# Design review: a nanobody against an *Emiliania huxleyi* cystatin domain

The target was a cystatin domain-containing protein from the marine alga *Emiliania huxleyi*; the sequence used may be one domain of it. The binder was a nanobody (VHH). Structures and binding outcomes alike were computed from modelled complexes of the two chains, not measured, so whether any of these designs really binds is unknown.

Target sequence: MPGGLRSLDPADARLAEVVAEVYQTQALERATQASGRNGMLTSRPTVVEAASQVVAGTNYFVKLRLASGEYAHARIYDHFGSVTLTAVQVAKSEADPLKYF

Starting binder sequence: QVQLVESGGGLVQAGGSLRLSCAASGFTISRFNTRWYRQAPGKEREWVAAIRSVGGSTYYADSVKGRFTISRDNAKNTVYLQMNSLKPEDTAVYYCNVIRNVGVGRTVDYWGQGTQVTVSA

Predicted complex (target, then binder):
């Protein structure tokens, strides 16, 4: 398994750019729709909690409060200035712990 | 028709400068993260620099930091790589790549055909 997660400030500037990208490209919205959750992203989501793992780039693990009020966990890989939304877990609650996935 | 075309390569003496261009047609380059890669004969392709679509943050490989600068001109739909203080080890084919994530595990990316840079001692 990769190295352990480290807590990251949800307001981290680089994370903000990464989350903004997956929102603006509609990658996150398409992921929620593919899981049967429509209308979740009528506005930009809020990062509520975050962690990171440094590899050749950075894996971000984020707890997001969506515009719908539902929570999702997302894994986003930032490598050499490219951003890949690698996984999304929908139908989360605020209390669900952010874990590696 | 979607196309990326690199230009500006050539032969230059060590210590010299070149500016590479990556011109996009058929799509808006600022909506993608843009990266420069290079490949020397007999070596694996290596990442050189990137400019992010959101926020315009720039990133560089350690081997080129302080010497190379990536920039974007949205009006010309073009990304540039300014290469200063060139060394013989910078000799390679330079490739422009754009990438945009559009879903989980779903990306759209385009590559140019490359432009040769040769730095003589």
């Amino acid at each position: 398994m990769p190295g352990g997660l480290r807590s990251l400030d949800p307001a981290d500037a680089r994370l903000a750019e990464v989350v903004a990208e997956v929102y603006q490209t509609q990658a996150l919205e398409r992921a929620t729709q593919a899981s049967g959750r429509n209308g979740m992203l009528t506005s930009r989501p809020t990062v509520v909690e975050a962690a990171s793992q440094v590899v050749a780039g950075t894996n971000y693990f984020v707890k997001l409060r969506l515009a719908s009020g539902e929570y999702a966990h997302a894994r986003i890989y930032d490598h050499f200035g490219s951003v890949t939304l690698t996984a999304v877990q929908v139908a989360k609650s605020e209390a669900d712990p952010l874990k590696y996935f | 028709q979607v196309q990326l075309v690199e230009s500006g390569g050539g032969l230059v003496q060590a210590g010299g400068s070149l500016r590479l261009s990556c011109a996009a047609s058929g799509f808006t380059i600022s909506r993608f993260n843009t990266r420069w890669y290079r490949q020397a004969p007999g070596k694996e392709r290596e990442w050189v620099a990137a400019i992010r679509s959101v926020g315009g943050s720039t990133y560089y490989a350690d081997s080129v930091k302080g010497r190379f600068t990536i920039s974007r001109d949205n009006a010309k739909n073009t990304v540039y790589l300014q290469m200063n203080s060139l060394k013989p080890e910078d000799t390679a084919v330079y490739y422009c790549n754009v990438i945009r994530n559009v879903g989980v595990g779903r990306t759209v990316d385009y590559w140019g055909q490359g432009t040769q840079v040769t730095v003589s001692a």

Both chains are numbered sequentially from the first residue shown, so the binder's numbers do not follow an antibody scheme.

The modelled site had two parts. One was a helix face running from Arg14 to Ala31, with acidic residues at Glu17 and Glu21, basic ones at Arg14 and Arg30, and small apolar ones between. The other was a stretch of strand and loop from Asp78 to Val88. In the starting design, CDR2 lay over the first half of the helix. CDR1 and framework Trp47 met the loop at Phe80 to Ser82. CDR3 ran along Val83 to Thr86 and reached across to Thr25 and Arg30.

Each mutant below was built on the best design so far, called the parent, and compared with it.

## 1. S53R and V54R

These neighbouring CDR2 mutations faced target Glu21. In the parent, Ser53 only grazed that residue, while Val54 packed against it. The verdict on S53R plus V54R was reduced predicted binding, and the parent was kept. The model did not place either arginine reliably. Opposite charge alone would seem to favor arginine near a glutamate, so the contacts do not explain the loss, nor do they show which mutation caused it.

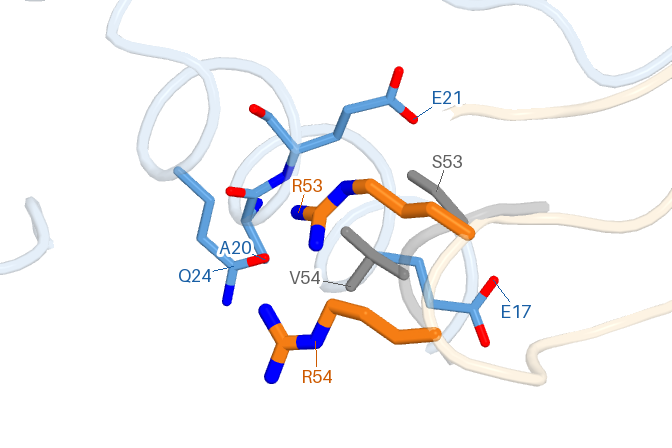
S53R and V54R modelled near target Glu17, Ala20, Glu21 and Gln24, with old side chains in gray, new ones in orange and target residues in blue. The close-ups each come from a single predicted structure, whose polar contacts are dashed; only those that persist from model to model count as bonds in the text.

## 2. V104E

Val104, in CDR3, packed against target Leu85 and Thr86. The mutation exchanged a small apolar side chain for a charged one. Carrying V104E, the binder was predicted to bind worse than the parent, which stayed in place. No dependable position was modelled for the glutamate. The likely reason is that a negative charge was poorly suited to a spot where valine had rested on leucine.

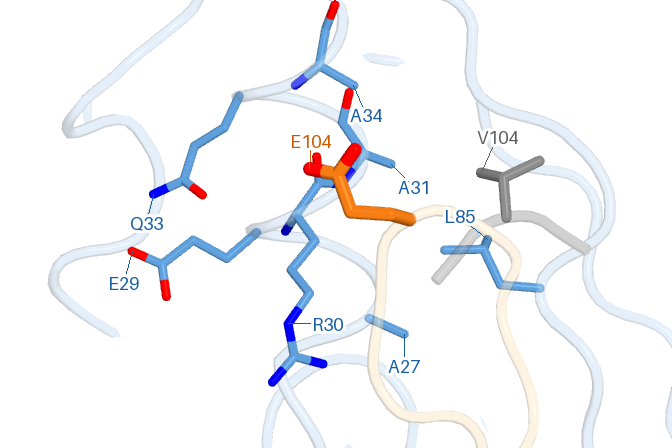
V104E modelled near target Ala27, Glu29, Arg30, Ala31, Gln33, Ala34 and Leu85.

## 3. V102M

Val102 sat near the tip of CDR3, where its backbone hydrogen-bonded to target Arg30. Methionine is longer and more flexible but still apolar. V102M against the parent: weaker, by prediction, so the parent carried on. The methionine's contacts could not be modelled with confidence, and nothing in them accounts for the result. A longer side chain may simply have fitted less well beside that backbone bond.

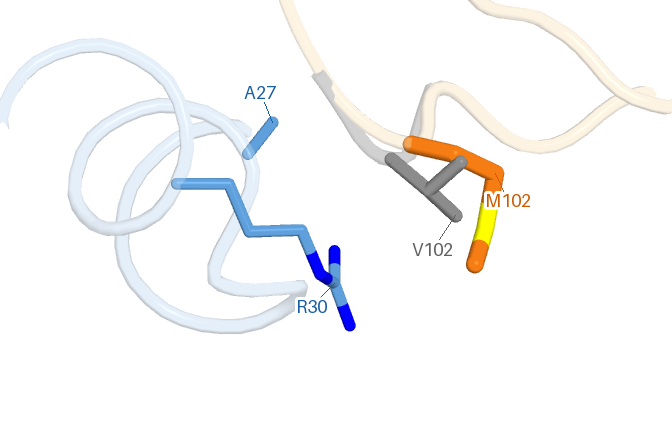
V102M beside target Ala27 and Arg30.

## 4. Y59L, N101F and G105A

This mutant changed one CDR2 and two CDR3 positions. Tyr59 packed against target Arg14. Asn101 made a backbone hydrogen bond to Thr25, packed against Thr84 and Leu85, and used its side chain to hydrogen-bond to the backbone of Leu85. Gly105 paired backbone to backbone with Leu85. With all three mutations made, the binder was expected to bind the target worse, and the parent was retained. None of the new side chains had a reliable modelled position. One plausible contributor was N101F, since phenylalanine cannot replace asparagine's side-chain hydrogen bond, but the three effects were not separated.

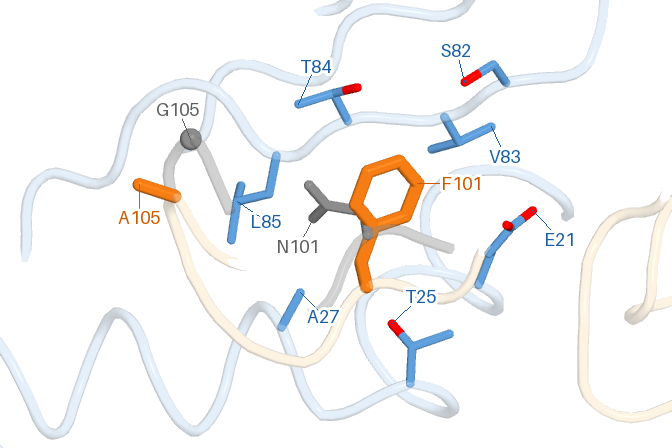
N101F and G105A near target Glu21, Thr25, Ala27, Ser82, Val83, Thr84 and Leu85.

## 5. Y59R and N101H

The same tyrosine and asparagine changed again, this time to basic or potentially basic residues. Tyr59 still lay against Arg14, and Asn101 still bridged Thr25, Thr84 and Leu85. With Y59R and N101H in place, the binder underperformed the parent in the predictions, and the parent was left unchanged. The model was unsure of both new side chains. Y59R put a positive charge where the tyrosine had met a target arginine, so repulsion may have contributed, though N101H could equally have mattered.

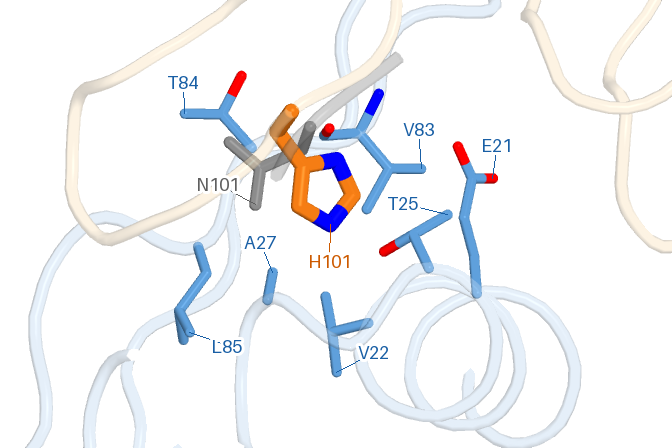
N101H near target Glu21, Val22, Thr25, Ala27, Val83, Thr84 and Leu85.

## 6. N33Y, S53Y and G55T

Here CDR1 and CDR2 changed together. Asn33 hydrogen-bonded through its side chain to Glu21 and to the backbone of Gly81, and also packed against that glycine. Ser53 and Gly55 made only slight contact, with Glu21 and Glu17 respectively. Annotation for the binder: the three mutations together were predicted to make it bind the target worse, so they were not carried forward. No settled contacts emerged for the new residues. The much larger tyrosine at position 33 may have crowded a spot that suited a compact polar residue, but the trial did not isolate it.

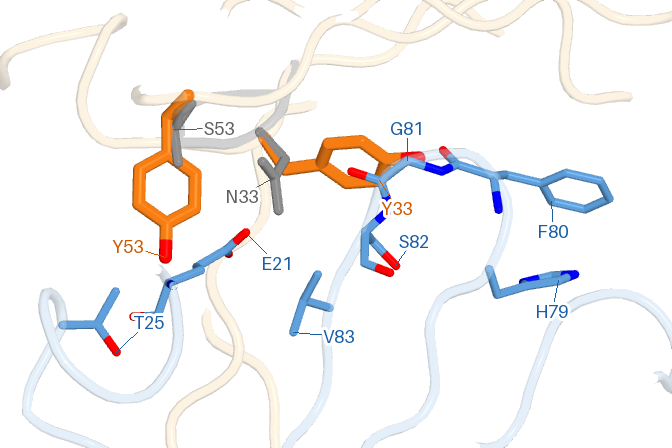
N33Y and S53Y modelled near target Glu21, Thr25, His79, Phe80, Gly81, Ser82 and Val83.

## 7. N33T

This mutation changed Asn33 alone, with the same starting contacts: hydrogen bonds to Glu21 and the Gly81 backbone, plus packing on Gly81. The verdict on N33T was reduced predicted binding, and asparagine stayed. The threonine's pose was uncertain. Threonine is also polar but is shorter and lacks the amide group, so it may not have sustained both of asparagine's hydrogen bonds.

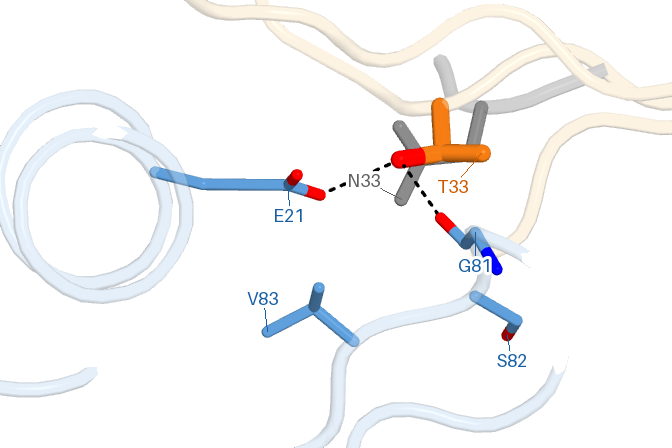
N33T near target Glu21, Gly81, Ser82 and Val83.

## 8. R35H

Arg35, in CDR1, packed against target Ser82. Histidine is shorter and much less reliably charged. Carrying R35H, the binder was predicted to bind worse than the parent, and Arg35 was kept. The new side chain could not be placed with confidence. The likeliest explanation is size: histidine had less reach with which to cover Ser82.

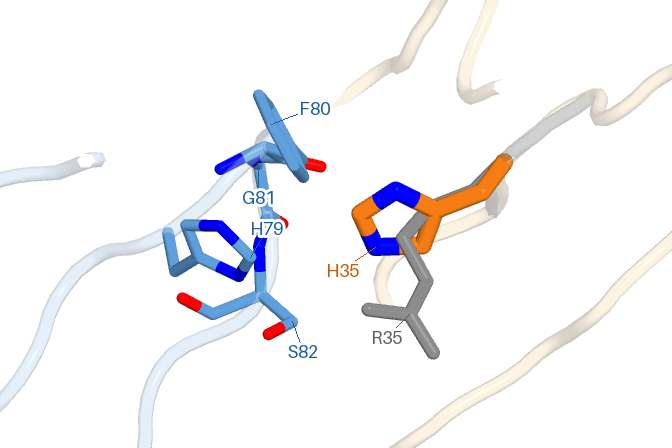
R35H modelled near target His79, Phe80, Gly81 and Ser82.

## 9. I99Q

Ile99 opened the contact stretch of CDR3 and packed against target Ser82. The mutation replaced a purely apolar side chain with a polar one of moderate length. I99Q against the parent: stronger, by prediction, and this mutant became the new parent. Gln99 still packed against Ser82 and added a side-chain hydrogen bond to the backbone of Val83. That bond, which isoleucine could not make, is the probable reason. Elsewhere, Arg106 no longer sat close to the like-charged Arg30.

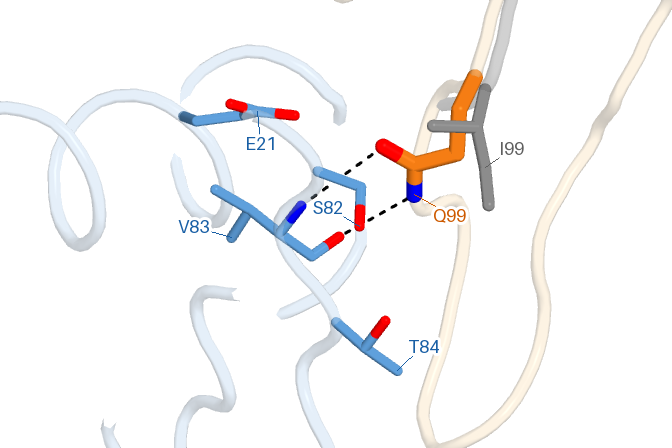
I99Q near target Glu21, Ser82, Val83 and Thr84.

## 10. Y59F, N101D and V104A

Built on the Gln99 parent, this mutant altered three contact residues. Tyr59 packed against Arg14, Asn101 held its bonds to Thr25 and Leu85 while packing on Thr84 and Leu85, and Val104 covered Leu85 and Thr86. With these three mutations made, the binder was expected to bind the target much worse, so the parent stood. None of the replacements had a trustworthy pose. V104A trimmed an apolar side chain and N101D replaced an amide with a negative charge; either could have contributed to the large loss, and the trial did not apportion it.

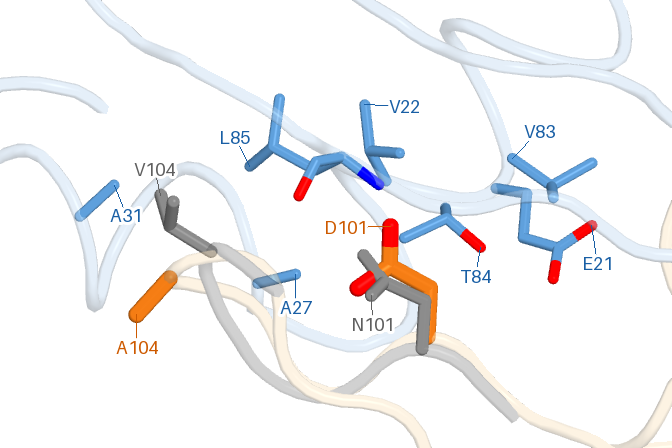
N101D and V104A modelled near target Glu21, Val22, Ala27, Ala31, Val83, Thr84 and Leu85.

## 11. S53R, G55T and G105N

Two of these mutations lay in CDR2 and one in CDR3. Ser53 had no steady contact with the target, Gly55 touched Glu17 lightly, and Gly105 paired with the backbone of Leu85. With S53R, G55T and G105N in place, the binder outperformed the parent in the predictions and replaced it. Arg53 now packed against Glu21, and Thr55 hydrogen-bonded to Glu17 and packed against it. Asn105 kept the Leu85 pairing while adding a side-chain hydrogen bond to the backbone of Thr86 and packing there. The likely reason is that all three positions gained polar or charge-compatible contacts, though their shares are unknown.

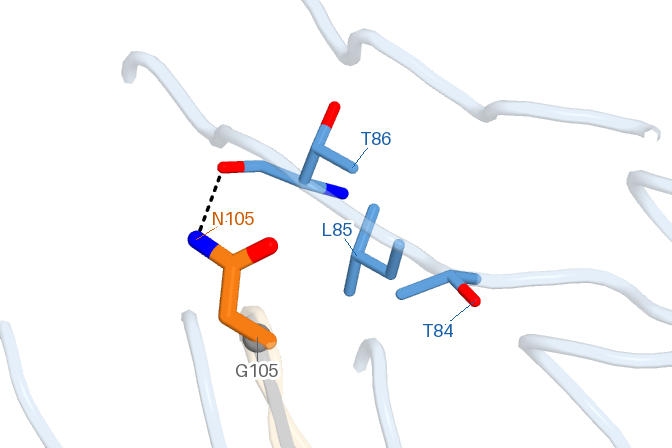
G105N near target Thr84, Leu85 and Thr86.

## 12. Q99E and V104I

Both mutations were in CDR3. Gln99 packed against Ser82 and hydrogen-bonded to the Val83 backbone; Val104 packed on Leu85 and Thr86. Annotation for the binder: Q99E with V104I was predicted to make it bind the target worse, so neither was adopted. Glu99 still met Ser82, now with a hydrogen bond, but lost the one to Val83. Ile104 spread further, over Ala31, Leu85, Thr86 and Val88. Arg35 also lost a hydrogen bond to Ser82. The added apolar contact evidently did not compensate, and the missing Val83 bond may be part of the reason.

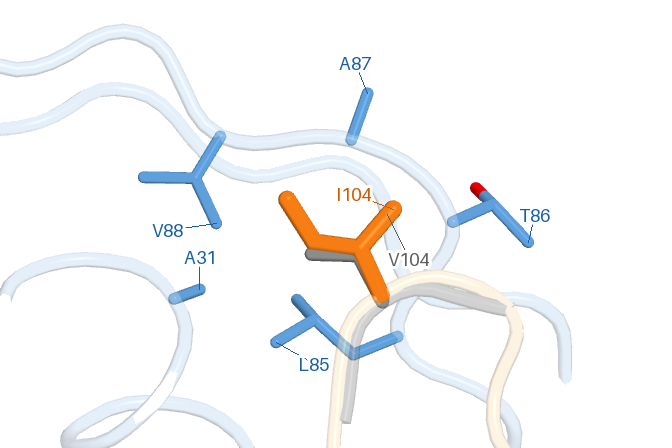
V104I near target Ala31, Leu85, Thr86, Ala87 and Val88.

## 13. Y59G, G103N and R106L

In this parent, Tyr59 hydrogen-bonded to both Arg14 and Glu17 as well as packing against Arg14. Gly103 brushed Ala27 and Leu85, and Arg106 lay only loosely near Arg30. The verdict on Y59G, G103N and R106L together was much reduced predicted binding, and the parent was kept. The model offered no firm contacts for the new residues. Y59G removed an entire aromatic side chain from the most engaged of the three positions, which makes it a reasonable suspect, but not an isolated one.

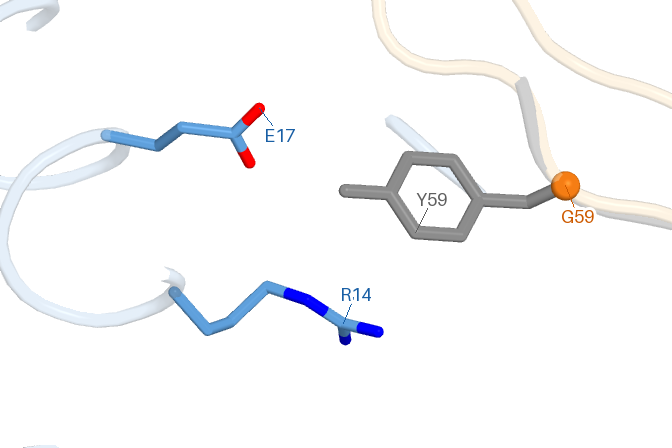
Y59G modelled near target Arg14 and Glu17.

## 14. R52S, S57G and R106K

Arg52, in CDR2, formed salt bridges with target Glu17 and Asp78 and packed against Gly81 and Val83, despite sitting close to like-charged Arg14. Ser57 hydrogen-bonded to Glu17, and Arg106 made slight contact with Arg30. Carrying these three mutations, the binder was predicted to bind worse than the parent, which remained. Ser52 only skimmed Glu17, while Gly57 and Lys106 had no lasting contact. Gln99 gained a hydrogen bond to Ser82, but Tyr59 lost its packing on Arg14. Loss of Arg52's positive charge between two acidic residues was probably a factor.

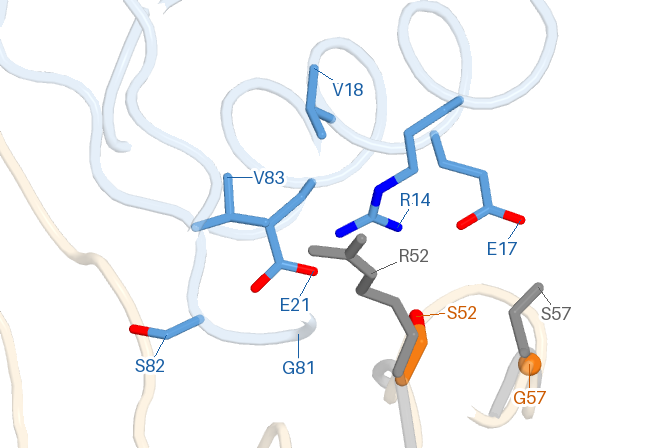
R52S and S57G near target Arg14, Glu17, Val18, Glu21, Gly81, Ser82 and Val83.

## 15. R31I

Arg31, in CDR1, had no steady contact with the target. The mutation replaced its charge with an apolar side chain. R31I against the parent: equivalent, by prediction, and the parent was retained. Ile31 made no steady contact either, which probably explains the small effect. The only change noted was Arg106 drawing near the like-charged Arg30 again.

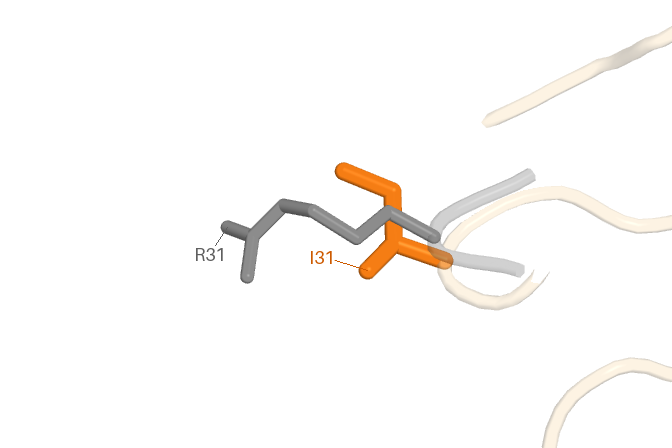
R31I in CDR1, with no target residue close enough to be drawn.

## 16. R35Q, V54N and Q99H

This mutant spanned all three CDRs. Arg35 hydrogen-bonded to Ser82, Val54 packed against Glu21, and Gln99 combined packing on Ser82 with its bond to the Val83 backbone. With the three mutations made, the binder was expected to bind the target far worse, and the parent went forward unchanged. The replacements had no dependable modelled contacts. All three positions had been engaged, so losing several contacts at once may explain the size of the drop, without singling out a cause.

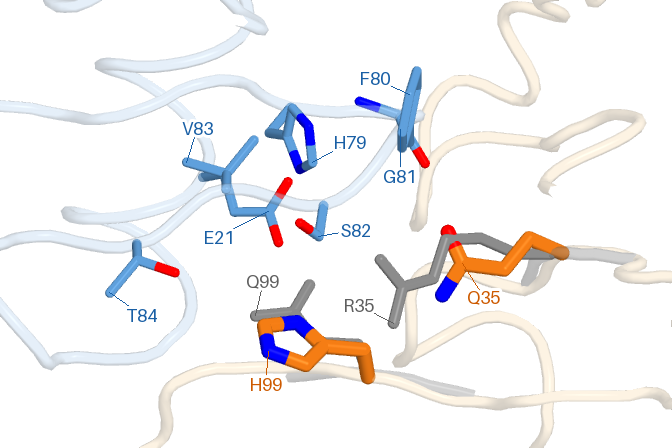
R35Q and Q99H modelled near target Glu21, His79, Phe80, Gly81, Ser82, Val83 and Thr84.

## 17. V54L and Y59W

Both CDR2 mutations enlarged an existing side chain. Val54 packed against Glu21; Tyr59 packed against Arg14 and hydrogen-bonded to Arg14 and Glu17. With V54L and Y59W in place, the binder outperformed the parent in the predictions and became the new parent. Leu54 reached Ala20 as well as Glu21. Trp59 kept its packing on Arg14 but gave up the tyrosine's hydrogen bonds. The likely reason is greater apolar and aromatic coverage of the helix, with the two contributions unresolved.

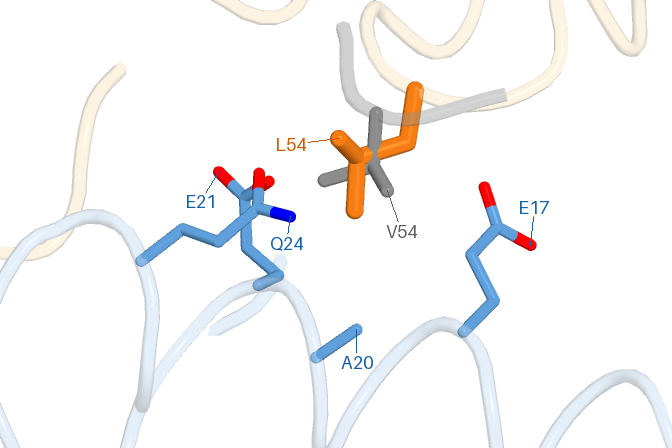
V54L near target Glu17, Ala20, Glu21 and Gln24.

## 18. R35L, R52F and N101Q

Arg35 packed against Ser82. Arg52 held its salt bridges to Glu17 and Asp78 and packed against Glu17 and Val83. Asn101 kept its usual set of contacts with Thr25, Thr84 and Leu85. Annotation for the binder: these three mutations together were predicted to make it bind the target far worse, so the parent stood. Leu35 still covered Ser82, and Gln101 reproduced every listed asparagine contact. Phe52 packed more widely, over Arg14, Glu17, Glu21 and Val83, but could not form salt bridges. Removing that charge pairing is the clearest candidate reason, though the loss was shared among three mutations.

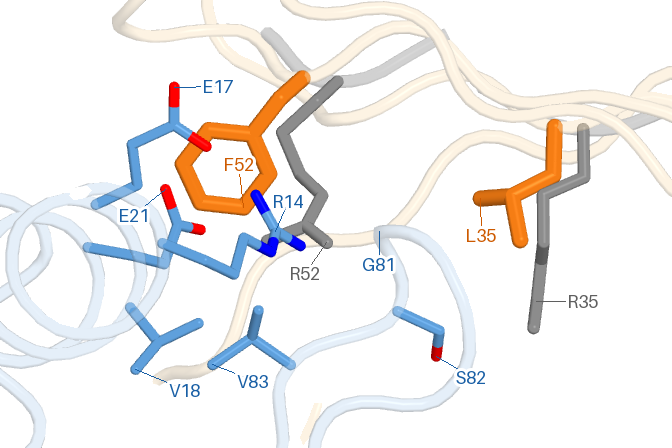
R52F and R35L near target Arg14, Glu17, Val18, Glu21, Gly81, Ser82 and Val83.

## The final design

The best design was the mutant from trial 17. It carried S53R, V54L, G55T, Y59W, I99Q and G105N relative to the start, and its predicted binding was far better. The modelled interface was held with moderate confidence; in it, Arg53 also formed a salt bridge with target Glu21.

Final binder sequence: QVQLVESGGGLVQAGGSLRLSCAASGFTISRFNTRWYRQAPGKEREWVAAIRRLTGSTWYADSVKGRFTISRDNAKNTVYLQMNSLKPEDTAVYYCNVQRNVGVNRTVDYWGQGTQVTVSA

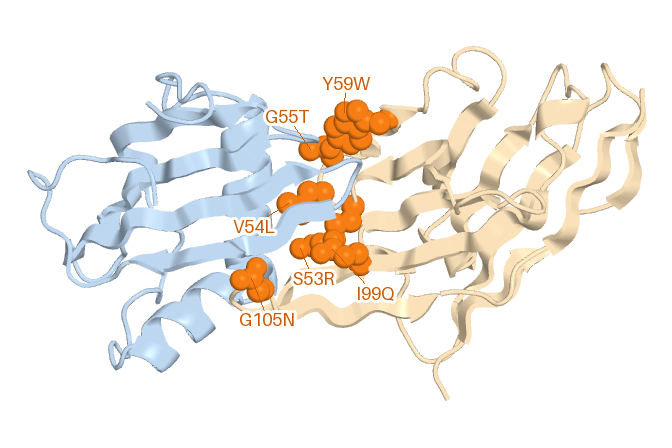
The whole final complex, with the target in pale blue, the binder in pale orange and the side chains that differ from the start as orange spheres.

## What this target wants from a binder

The predictions favor a CDR2 that answers the helix's acidic face. Arg52 is worth keeping between Glu17 and Asp78: both mutants that lost it were predicted to bind worse, though other mutations came with them. Arg53 and Thr55 suit Glu21 and Glu17 in the final model. Each also appeared, or had its position altered, in a weaker combination, so neither is proven alone. Position 54 favors a modest apolar side chain, with leucine in the best design and arginine and asparagine in weaker ones. Position 59 favors a large aromatic over Arg14. Tryptophan was in the best design, whereas leucine, arginine, phenylalanine and glycine all appeared in weaker combinations.

In CDR1, the predictions favor Asn33 for its polar contacts at Gly81 and Arg35 for covering Ser82. N33T and R35H each lowered predicted binding on their own.

In CDR3, the clearest single gain was Gln99, whose side chain bonds to the Val83 backbone; glutamate and histidine there came only in weaker mutants. Asn101 is best left alone, since every mutant that changed it was predicted to be worse, even when glutamine kept the contacts. Val102 is also best kept. Position 104 needs a small apolar residue: glutamate alone was unfavorable, and neither alanine nor isoleucine helped in combination. Asn105 adds to the strand-edge contacts at Leu85 and Thr86.

What to avoid is a charge against Leu85, the loss of positive charge beside Glu17 and Asp78, and several simultaneous changes to residues already in contact. Position 31 appears free to vary, at least to isoleucine, but offers little to gain.